# Fitting a helical minibinder to a greasy surface with charged borders

A protein surface that mixes exposed hydrophobic side chains with charged ones poses two problems at once. A binder has to cover the nonpolar part closely enough to displace water, and it has to leave the nearby charges either solvated or suitably paired. Here that surface belonged to the small subunit of 3-isopropylmalate dehydratase, and the binder was a three-helix minibinder of 75 residues.

Target sequence: MQKANIDGKVWRFGKDIDTDLIIAARYLSTSVPEELAKHVMEDADPQFVKKMSSGDIIVAGENFGCGSSREHAPIALKAAGVAAVIAPTFARIFYRNAFNMGLPIFELQESAEIAEGDEISVDMNNGTITNKTSSKVYKFIPIPQFMQELIDAGGLMNFAQNEIKGK

Starting binder: DEKMEKAATRFFKRIKKSSPEANREEFEEFYYMFKDVYEEMEEKYGSDDDEEDKELLELLRKLLKLLRKELKKMQ

Predicted structure:
């Protein structure tokens, strides 16, 4: 079955957005996604949670998710309704945690060309990102099929449960 | 048990099928992805009597053994 595109408004952030900027350590006493979502990106932009809409996309500079490894970061992003993160590079541990939690992420070297407020569409089937605002189209290397299956299942835990049930 | 052994084998075969040219680096990445999840779940739910939690932990543990065995073959 063909996966629907990810369409959303862009929220722009800079390089080296670390896990403390994504979800501050003061909130890590809980792992409840709904509570974490209330504070996602709070120290980078205190208005983000209030102004974003579910389905919106983060576009950032290099090294997104650097710093301490914490699964709470992709949990908070996904629970807040962030549909995807696009950056030139991601810290390796954040990359793994995002797929384990079912948060789509995409590496795009041209991410600096995408501006705050742009409307973009990500086609995971064809490996393209269309900026509807600028009319530019970018290609990225398609995610390996197994990683796509993890995203489709909503994360590794859901995927594993489906395997137990024989799906 | 045999149920989880079969489920882990199916899971492992899907990983191999999805990466038919998988090199050691790609299999190692899968191993760490699943190891991270297993350790987190064991910490949070290891003493839990919930049958679904027990089945997931058993599946992940068996899958990690299969992945580690495959990684040793690739050395």
């Amino acid at each position: 079955m063909q996966k629907a595109n990810i369409d959303g408004k862009v929220w722009r952030f800079g390089k080296d957005i670390d896990t403390d900027l994504i979800i501050a350590a003061r909130y890590l006493s809980t792992s409840v996604p709904e509570e974490l979502a209330k504070h996602v990106m709070e120290d980078a932009d205190p208005q983000f949670v209030k102004k974003m809409s579910s389905g919106d996309i983060i576009v950032a500079g290099e090294n997104f998710g650097c710093g301490s490894s914490r699964e709470h970061a992709p949990i908070a992003l996904k629970a807040a309704g962030v549909a995807a993160v696009i950056a030139p590079t991601f810290a390796r541990i954040f990359y793994r945690n995002a797929f384990n939690m079912g948060l789509p992420i995409f590496e795009l070297q041209e991410s600096a060309e995408i501006a705050e407020g742009d409307e973009i569409s990500v086609d995971m089937n064809n490996g393209t990102i269309t900026n509807k605002t600028s009319s530019k189209v970018y290609k990225f290397i398609p995610i390996p099929q197994f990683m796509q299956e993890l995203i489709d299942a909503g994360g590794l835990m859901n995927f594993a449960q489906n395997e137990i049930k024989g799906k | 048990d045999e149920k989880m052994e079969k489920a882990a084998t199916r899971f492992f075969k899907r990983i191999k099928k999805s990466s038919p040219e998988a090199n050691r680096e790609e299999f190692e990445e899968f191993y760490y992805m699943f190891k991270d999840v297993y350790e987190e779940m064991e910490e949070k739910y290891g003493s839990d009597d919930d049958e679904e939690d027990k089945e997931l932990l058993e599946l992940l543990r068996k899958l990690l053994k299969l992945l580690r065995k495959e990684l040793k073959k690739m050395q």

All structures and binding outcomes were computed, and none was measured.

The site was mostly helical. The target's F146, M147, L156, M157, F159, A160 and I164 supplied nonpolar surface, R92 and R96 positive charge, and E71, E149 and E163 negative charge. Each round altered the binder and compared the variant with the baseline, the best design up to that point.

## Round 1: F34R

The binder's F34, on helix 2, packed against the target's F146 and L156. In the predictions, F34R appeared to compromise binding, and the baseline was kept. The variant had no reliable docked position. Arginine probably suffered because these nonpolar neighbours could not repay the cost of stripping water from its charge.

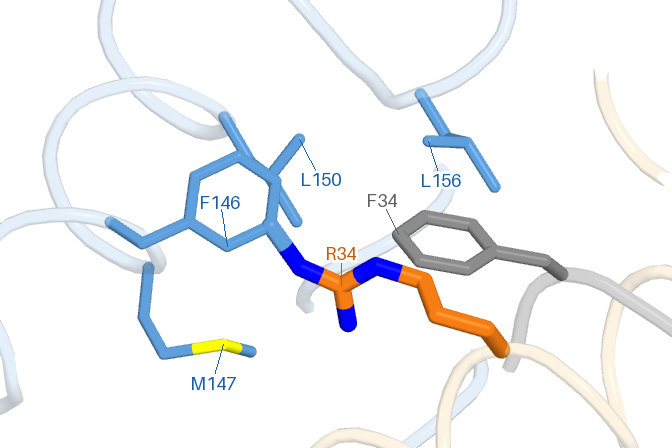
F34R beside target F146, M147, L150 and L156, with the old side chain gray, the new one orange and target residues blue. Each close-up shows one of several predicted models, with close polar atoms joined by dashes; the description keeps to bonds found in a majority of the models.

## Round 2: E29W+L56W

The binder's E29, on helix 2, formed a salt bridge with target R92 and lay against R96. Its L56, on helix 3, touched target M157, A160, Q161 and I164. Predicted binding by the E29W+L56W variant trailed that of the baseline, and no dependable complex emerged. Either the lost charge pair or crowding by tryptophan could have been responsible, but the two changes were not separated.

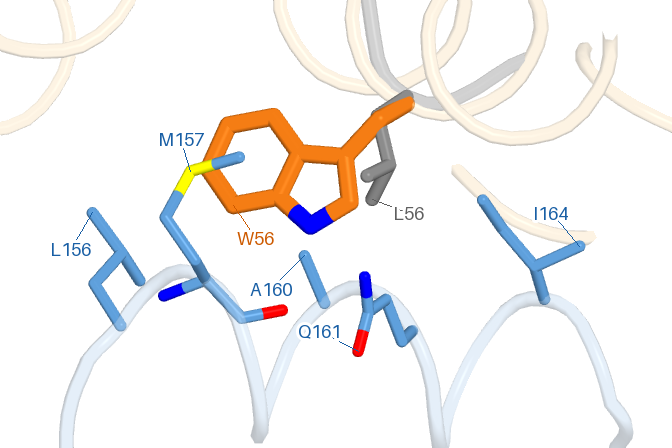
L56W, laid onto the earlier design's pose, with target L156, M157, A160, Q161 and I164.

## Round 3: M33T

The binder's M33, on helix 2, rested on target R96 and M147, and its backbone hydrogen-bonded to N100. The M33T substitution was predicted to reduce affinity and was dropped. The binder's placement became uncertain. Threonine is short and branches close to the backbone, so it likely lacked methionine's reach and suited the helix less well.

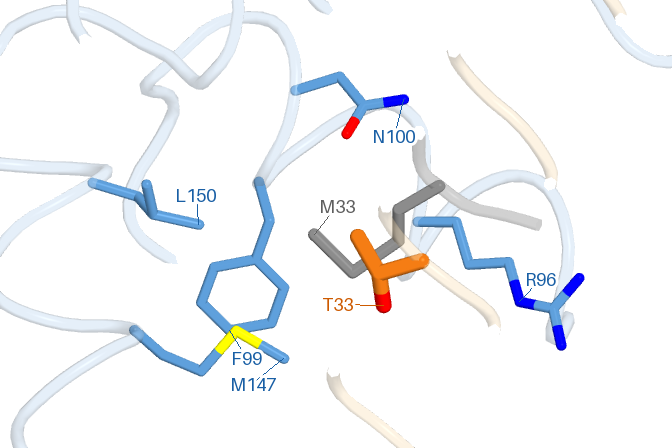
M33T with target R96, F99, N100, M147 and L150.

## Round 4: F11N

On helix 1, the binder's F11 nestled among target F146, F159, A160 and E163. F11N appeared to weaken modelled binding, so phenylalanine stayed. No convincing arrangement was found for the variant. A small polar amide presumably could not replace the broad nonpolar face of the ring.

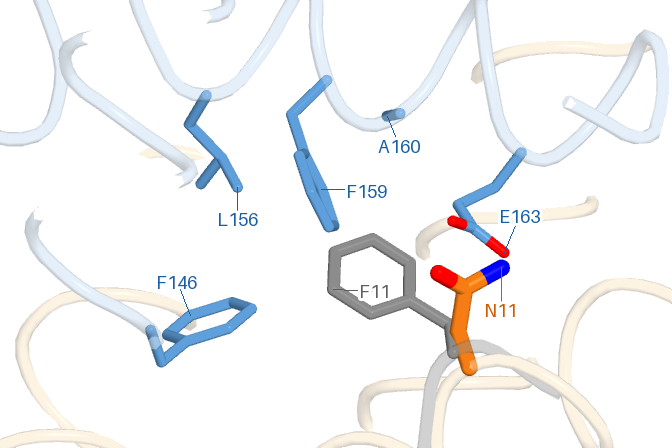
F11N, laid onto the earlier design's pose, with target F146, L156, F159, A160 and E163.

## Round 5: D36K

The binder's D36, on helix 2, made a salt bridge with target R96. Computed binding by the D36K variant fell short of the baseline's, and the change was discarded. The complex could not be modelled with confidence. A plausible cause was that lysine brought positive charge close to the arginine.

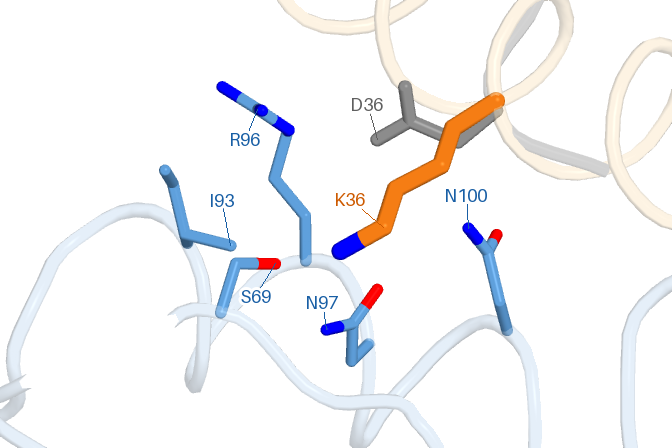
D36K, laid onto the earlier design's pose, with target S69, I93, R96, N97 and N100.

## Round 6: K3R

The binder's K3, near the start of helix 1, only grazed target I164. The K3R substitution was predicted to be neutral for affinity and was not adopted. Arginine made the same glancing contact, as might be expected of a swap that conserved charge at the interface's edge.

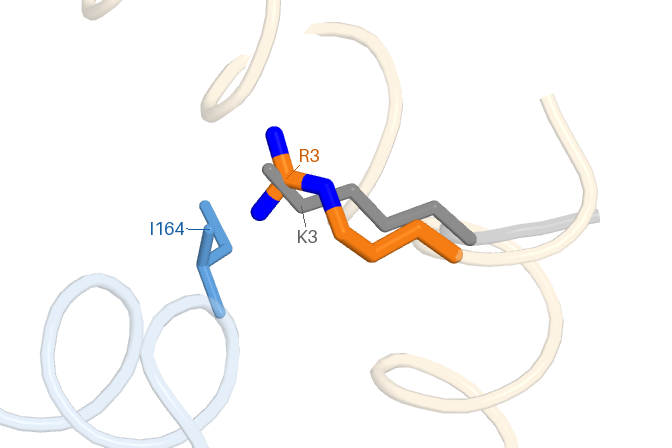
K3R near target I164.

## Round 7: F30Y

The binder's F30, on helix 2, lay against target F146 and M147. By the calculations, F30Y appeared to boost binding, and it entered the baseline. Tyrosine kept the same partners, so the contacts did not explain the gain. Its hydroxyl may have suited a partly exposed position while the ring preserved the packing.

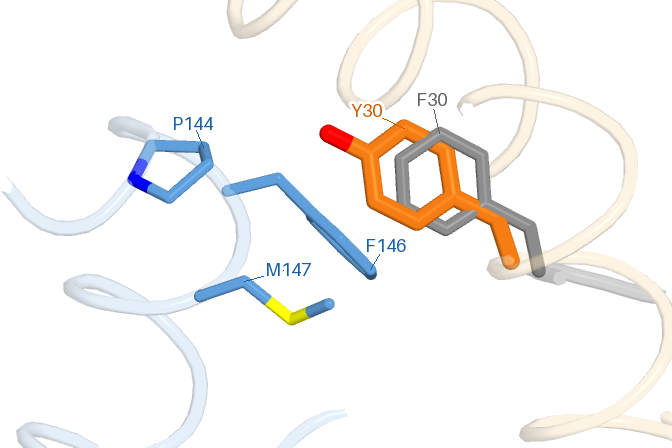
F30Y with target P144, F146 and M147.

## Round 8: S18E

In the new baseline, the binder's S18 on helix 1 touched target Q145 and F146 and hydrogen-bonded to E149. Predicted binding by the S18E variant lagged behind the baseline's, so serine stayed. Glutamate kept the packing and gained hydrogen bonds to the backbone of Q145 and F146. However, the bond to E149 disappeared, and binder M33 stopped packing against target N100. A larger, acidic side chain near E149 may have cost more than the new bonds returned.

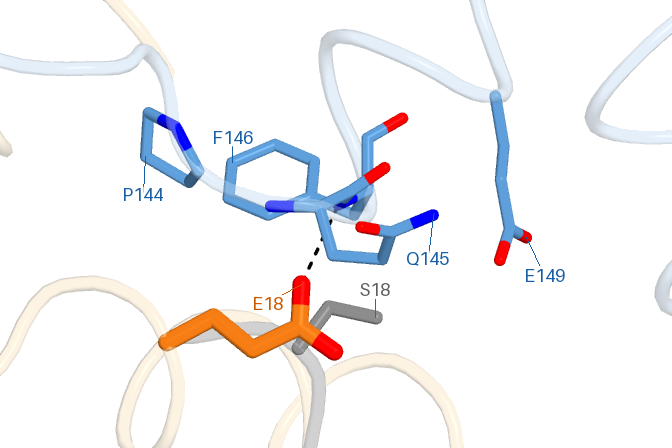
S18E with target P144, Q145, F146 and E149.

## Round 9: E25Q

The binder's E25, on helix 2, had no consistent partner on the target at this stage. The E25Q substitution left predicted affinity about the same and was not kept. Glutamine found no steady partner either, suggesting that this charge mattered little in that baseline.

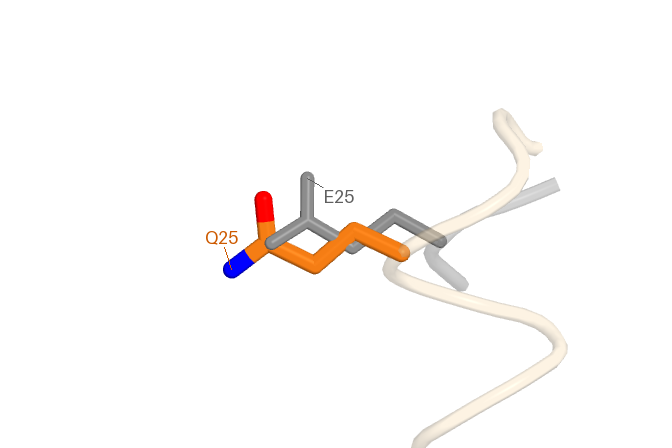
E25Q, with no target residue close enough to be drawn.

## Round 10: R10Y

The binder's R10, on helix 1, held target E163 through a salt bridge and a hydrogen bond to its backbone. In the models, R10Y appeared to compromise binding severely and was rejected. The variant had no trustworthy docking. Tyrosine, being uncharged and less flexible, probably could not engage the carboxylate and the backbone as arginine had.

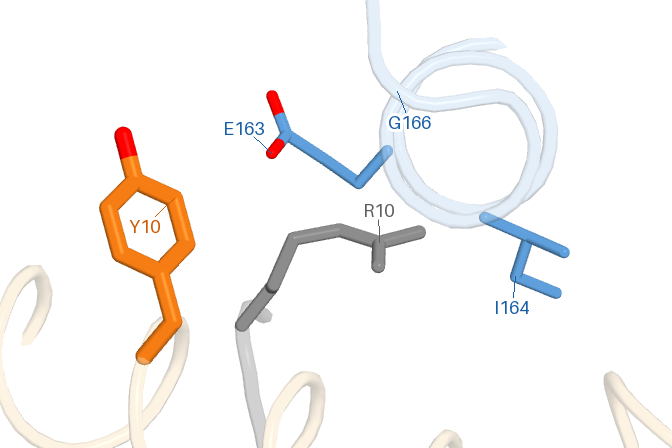
R10Y with target E163, I164 and G166.

## Round 11: S18A

The binder's S18 still touched target Q145 and F146 and bonded to E149. Computed binding by the S18A variant resembled that of the baseline, which remained in place. Alanine preserved the packing without the hydrogen bond. That bond therefore seemed dispensable, making glutamate's size or charge the likelier problem in round 8.

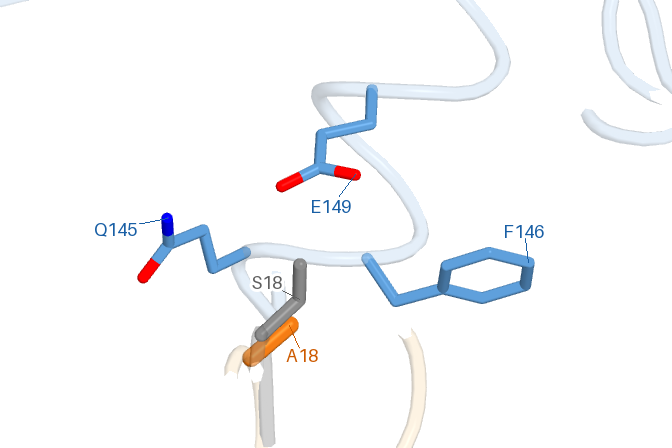
S18A with target Q145, F146 and E149.

## Round 12: I15L

The binder's I15, on helix 1, leaned on target F146. The I15L substitution was predicted to enhance affinity and was carried forward. Leucine touched the same residue. Because it branches farther from the backbone, it may have met the ring more comfortably or steadied the helix.

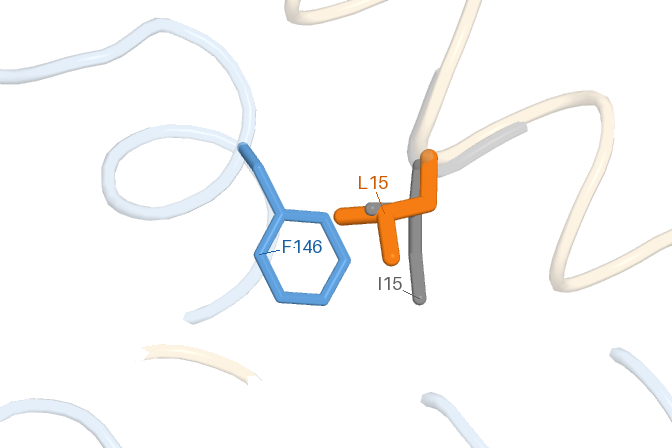
I15L beside target F146.

## Round 13: Y30I

The binder's Y30 covered target F146 and M147. Y30I appeared to damage predicted binding badly, so tyrosine was retained. The variant could not be placed reliably. Since both phenylalanine and tyrosine had been accommodated, the position seemed to need an aromatic ring's shape and reach, beyond hydrophobicity alone.

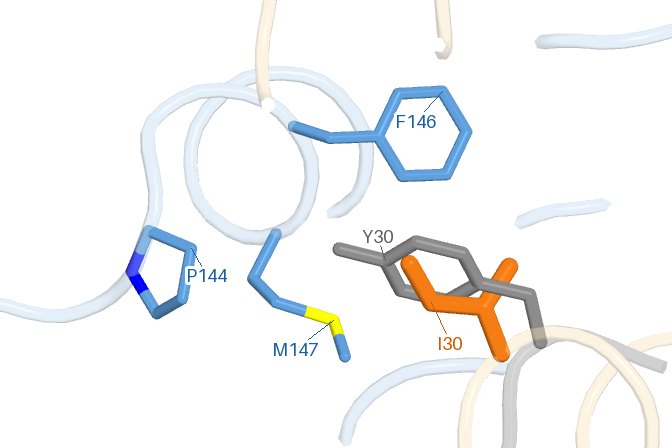
Y30I with target P144, F146 and M147.

## Round 14: S18E

This change was now made in the baseline carrying L15, where binder S18 still contacted target Q145, F146 and E149. Modelled binding by the S18E variant again trailed that of the baseline, and serine remained. This time glutamate lay against Q145 and E149 and made no backbone hydrogen bonds. The close approach of like charges supported repulsion from E149 as an explanation.

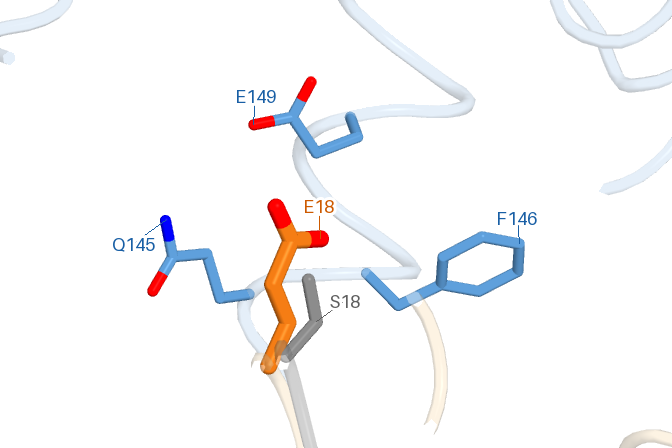
S18E with target Q145, F146 and E149.

## Round 15: E29D

The binder's E29 paired with target R92 and rested against R96. The E29D substitution raised predicted affinity and joined the baseline. Aspartate formed salt bridges with R92 and R96 alike. Elsewhere, binder R14 gained packing against target E163, while binder L56 lost touch with Q161. The shorter side chain probably held its charge where the arginines could share it.

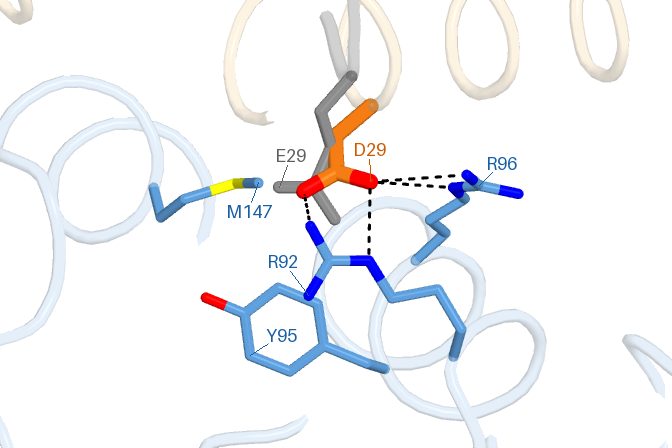
E29D with target R92, Y95, R96 and M147.

## Round 16: S19A

The binder's S19, in the loop after helix 1, made no lasting contact with the target. In the calculations, S19A appeared to compromise binding and was set aside. Alanine made no lasting contact either, leaving the result unexplained by the interface. Serine may have helped to shape the loop.

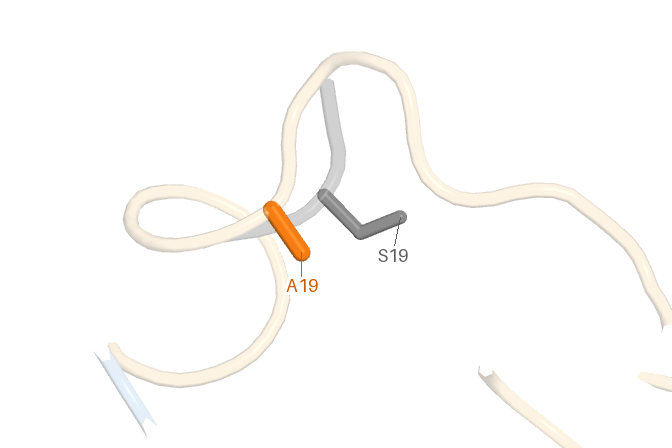
S19A, with no target residue close enough to be drawn.

## Round 17: E26L+D36S

On helix 2, the binder's E26 merely brushed target P144. Its D36, no longer paired with target R96, just reached N97. Predicted binding by the E26L+D36S variant surpassed that of the baseline, and both changes were kept. Leucine packed against P144, serine lightly touched N97 and N100, and binder R14 lost its packing against target E163. Covering the proline may have extended the nonpolar interface, but neither change was tested alone.

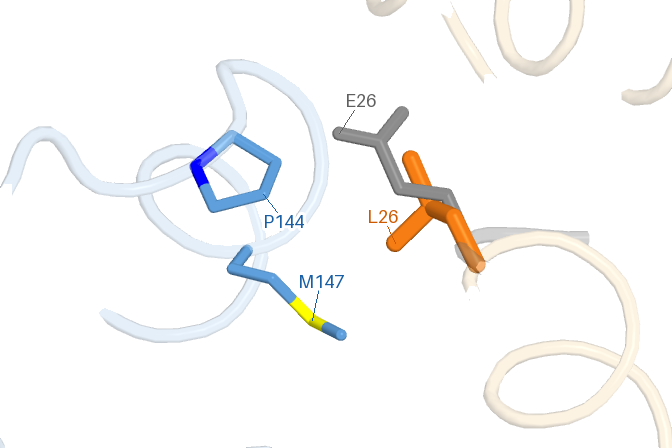
E26L with target P144 and M147.

## Round 18: F34W

The binder's F34 still sat against target F146 and L156. The F34W substitution sharply reduced predicted affinity and was rejected. Tryptophan kept those partners and reached A160, while binder V37 gained target M157. However, binder F11 lost its packing on A160, R14 on F159, and V37 on N100. The larger ring probably pushed its neighbours away from the target.

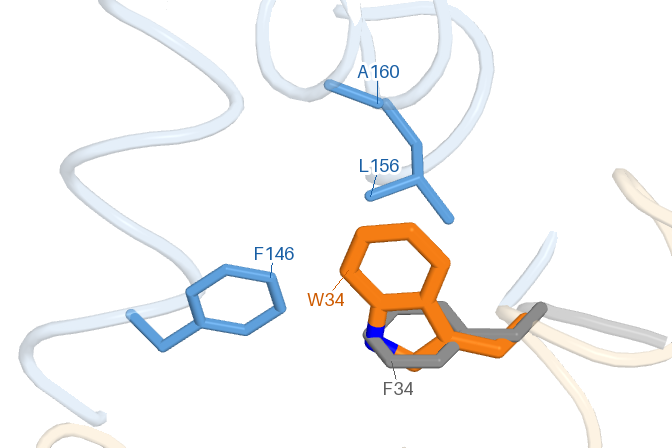
F34W with target F146, L156 and A160.

## The resulting design

The best design overall came from round 17 and carried I15L+E26L+E29D+F30Y+D36S. Its predicted binding was far better than that of the starting binder, and its interface was modelled with confidence.

Final binder: DEKMEKAATRFFKRLKKSSPEANRELFEDYYYMFKSVYEEMEEKYGSDDDEEDKELLELLRKLLKLLRKELKKMQ

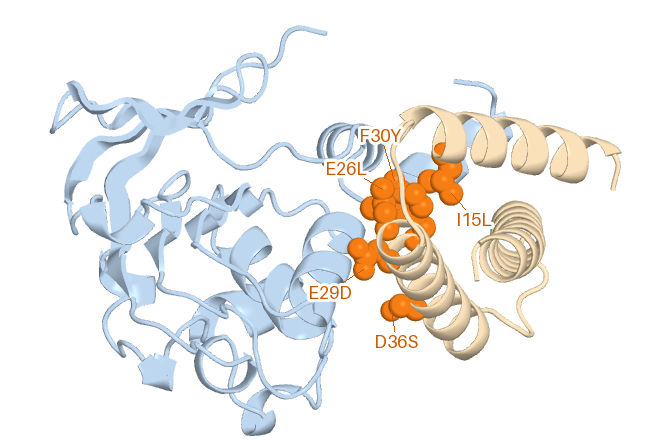
The whole final complex, with the target pale blue, the binder pale orange and the side chains that differ from the start as orange spheres.

## What this target wants from a binder

The predictions favored a closely fitted nonpolar centre around the target's F146, M147 and L156. On the binder, that meant phenylalanine at 11 and 34, leucine at 15, an aromatic ring at 30, preferably tyrosine, and methionine's reach at 33. Binder L56 and L59 extended the cover over target A160 and I164, although their individual contributions were not isolated.

At the borders, the models favored complementary charges: binder R10 at target E163, and D29 shared by target R92 and R96. Binder R14 paired with target E149 and E163 but was never varied. Serine or alanine suited position 18, serine was preferred at 19, and L26 with S36 was favored as a pair.

The predictions argued against polar or charged replacements in the centre, tryptophan's bulk at 34, and short branched side chains at 30 and 33. They also disfavored like charges, whether glutamate at 18 near target E149 or lysine at 36 near target R96.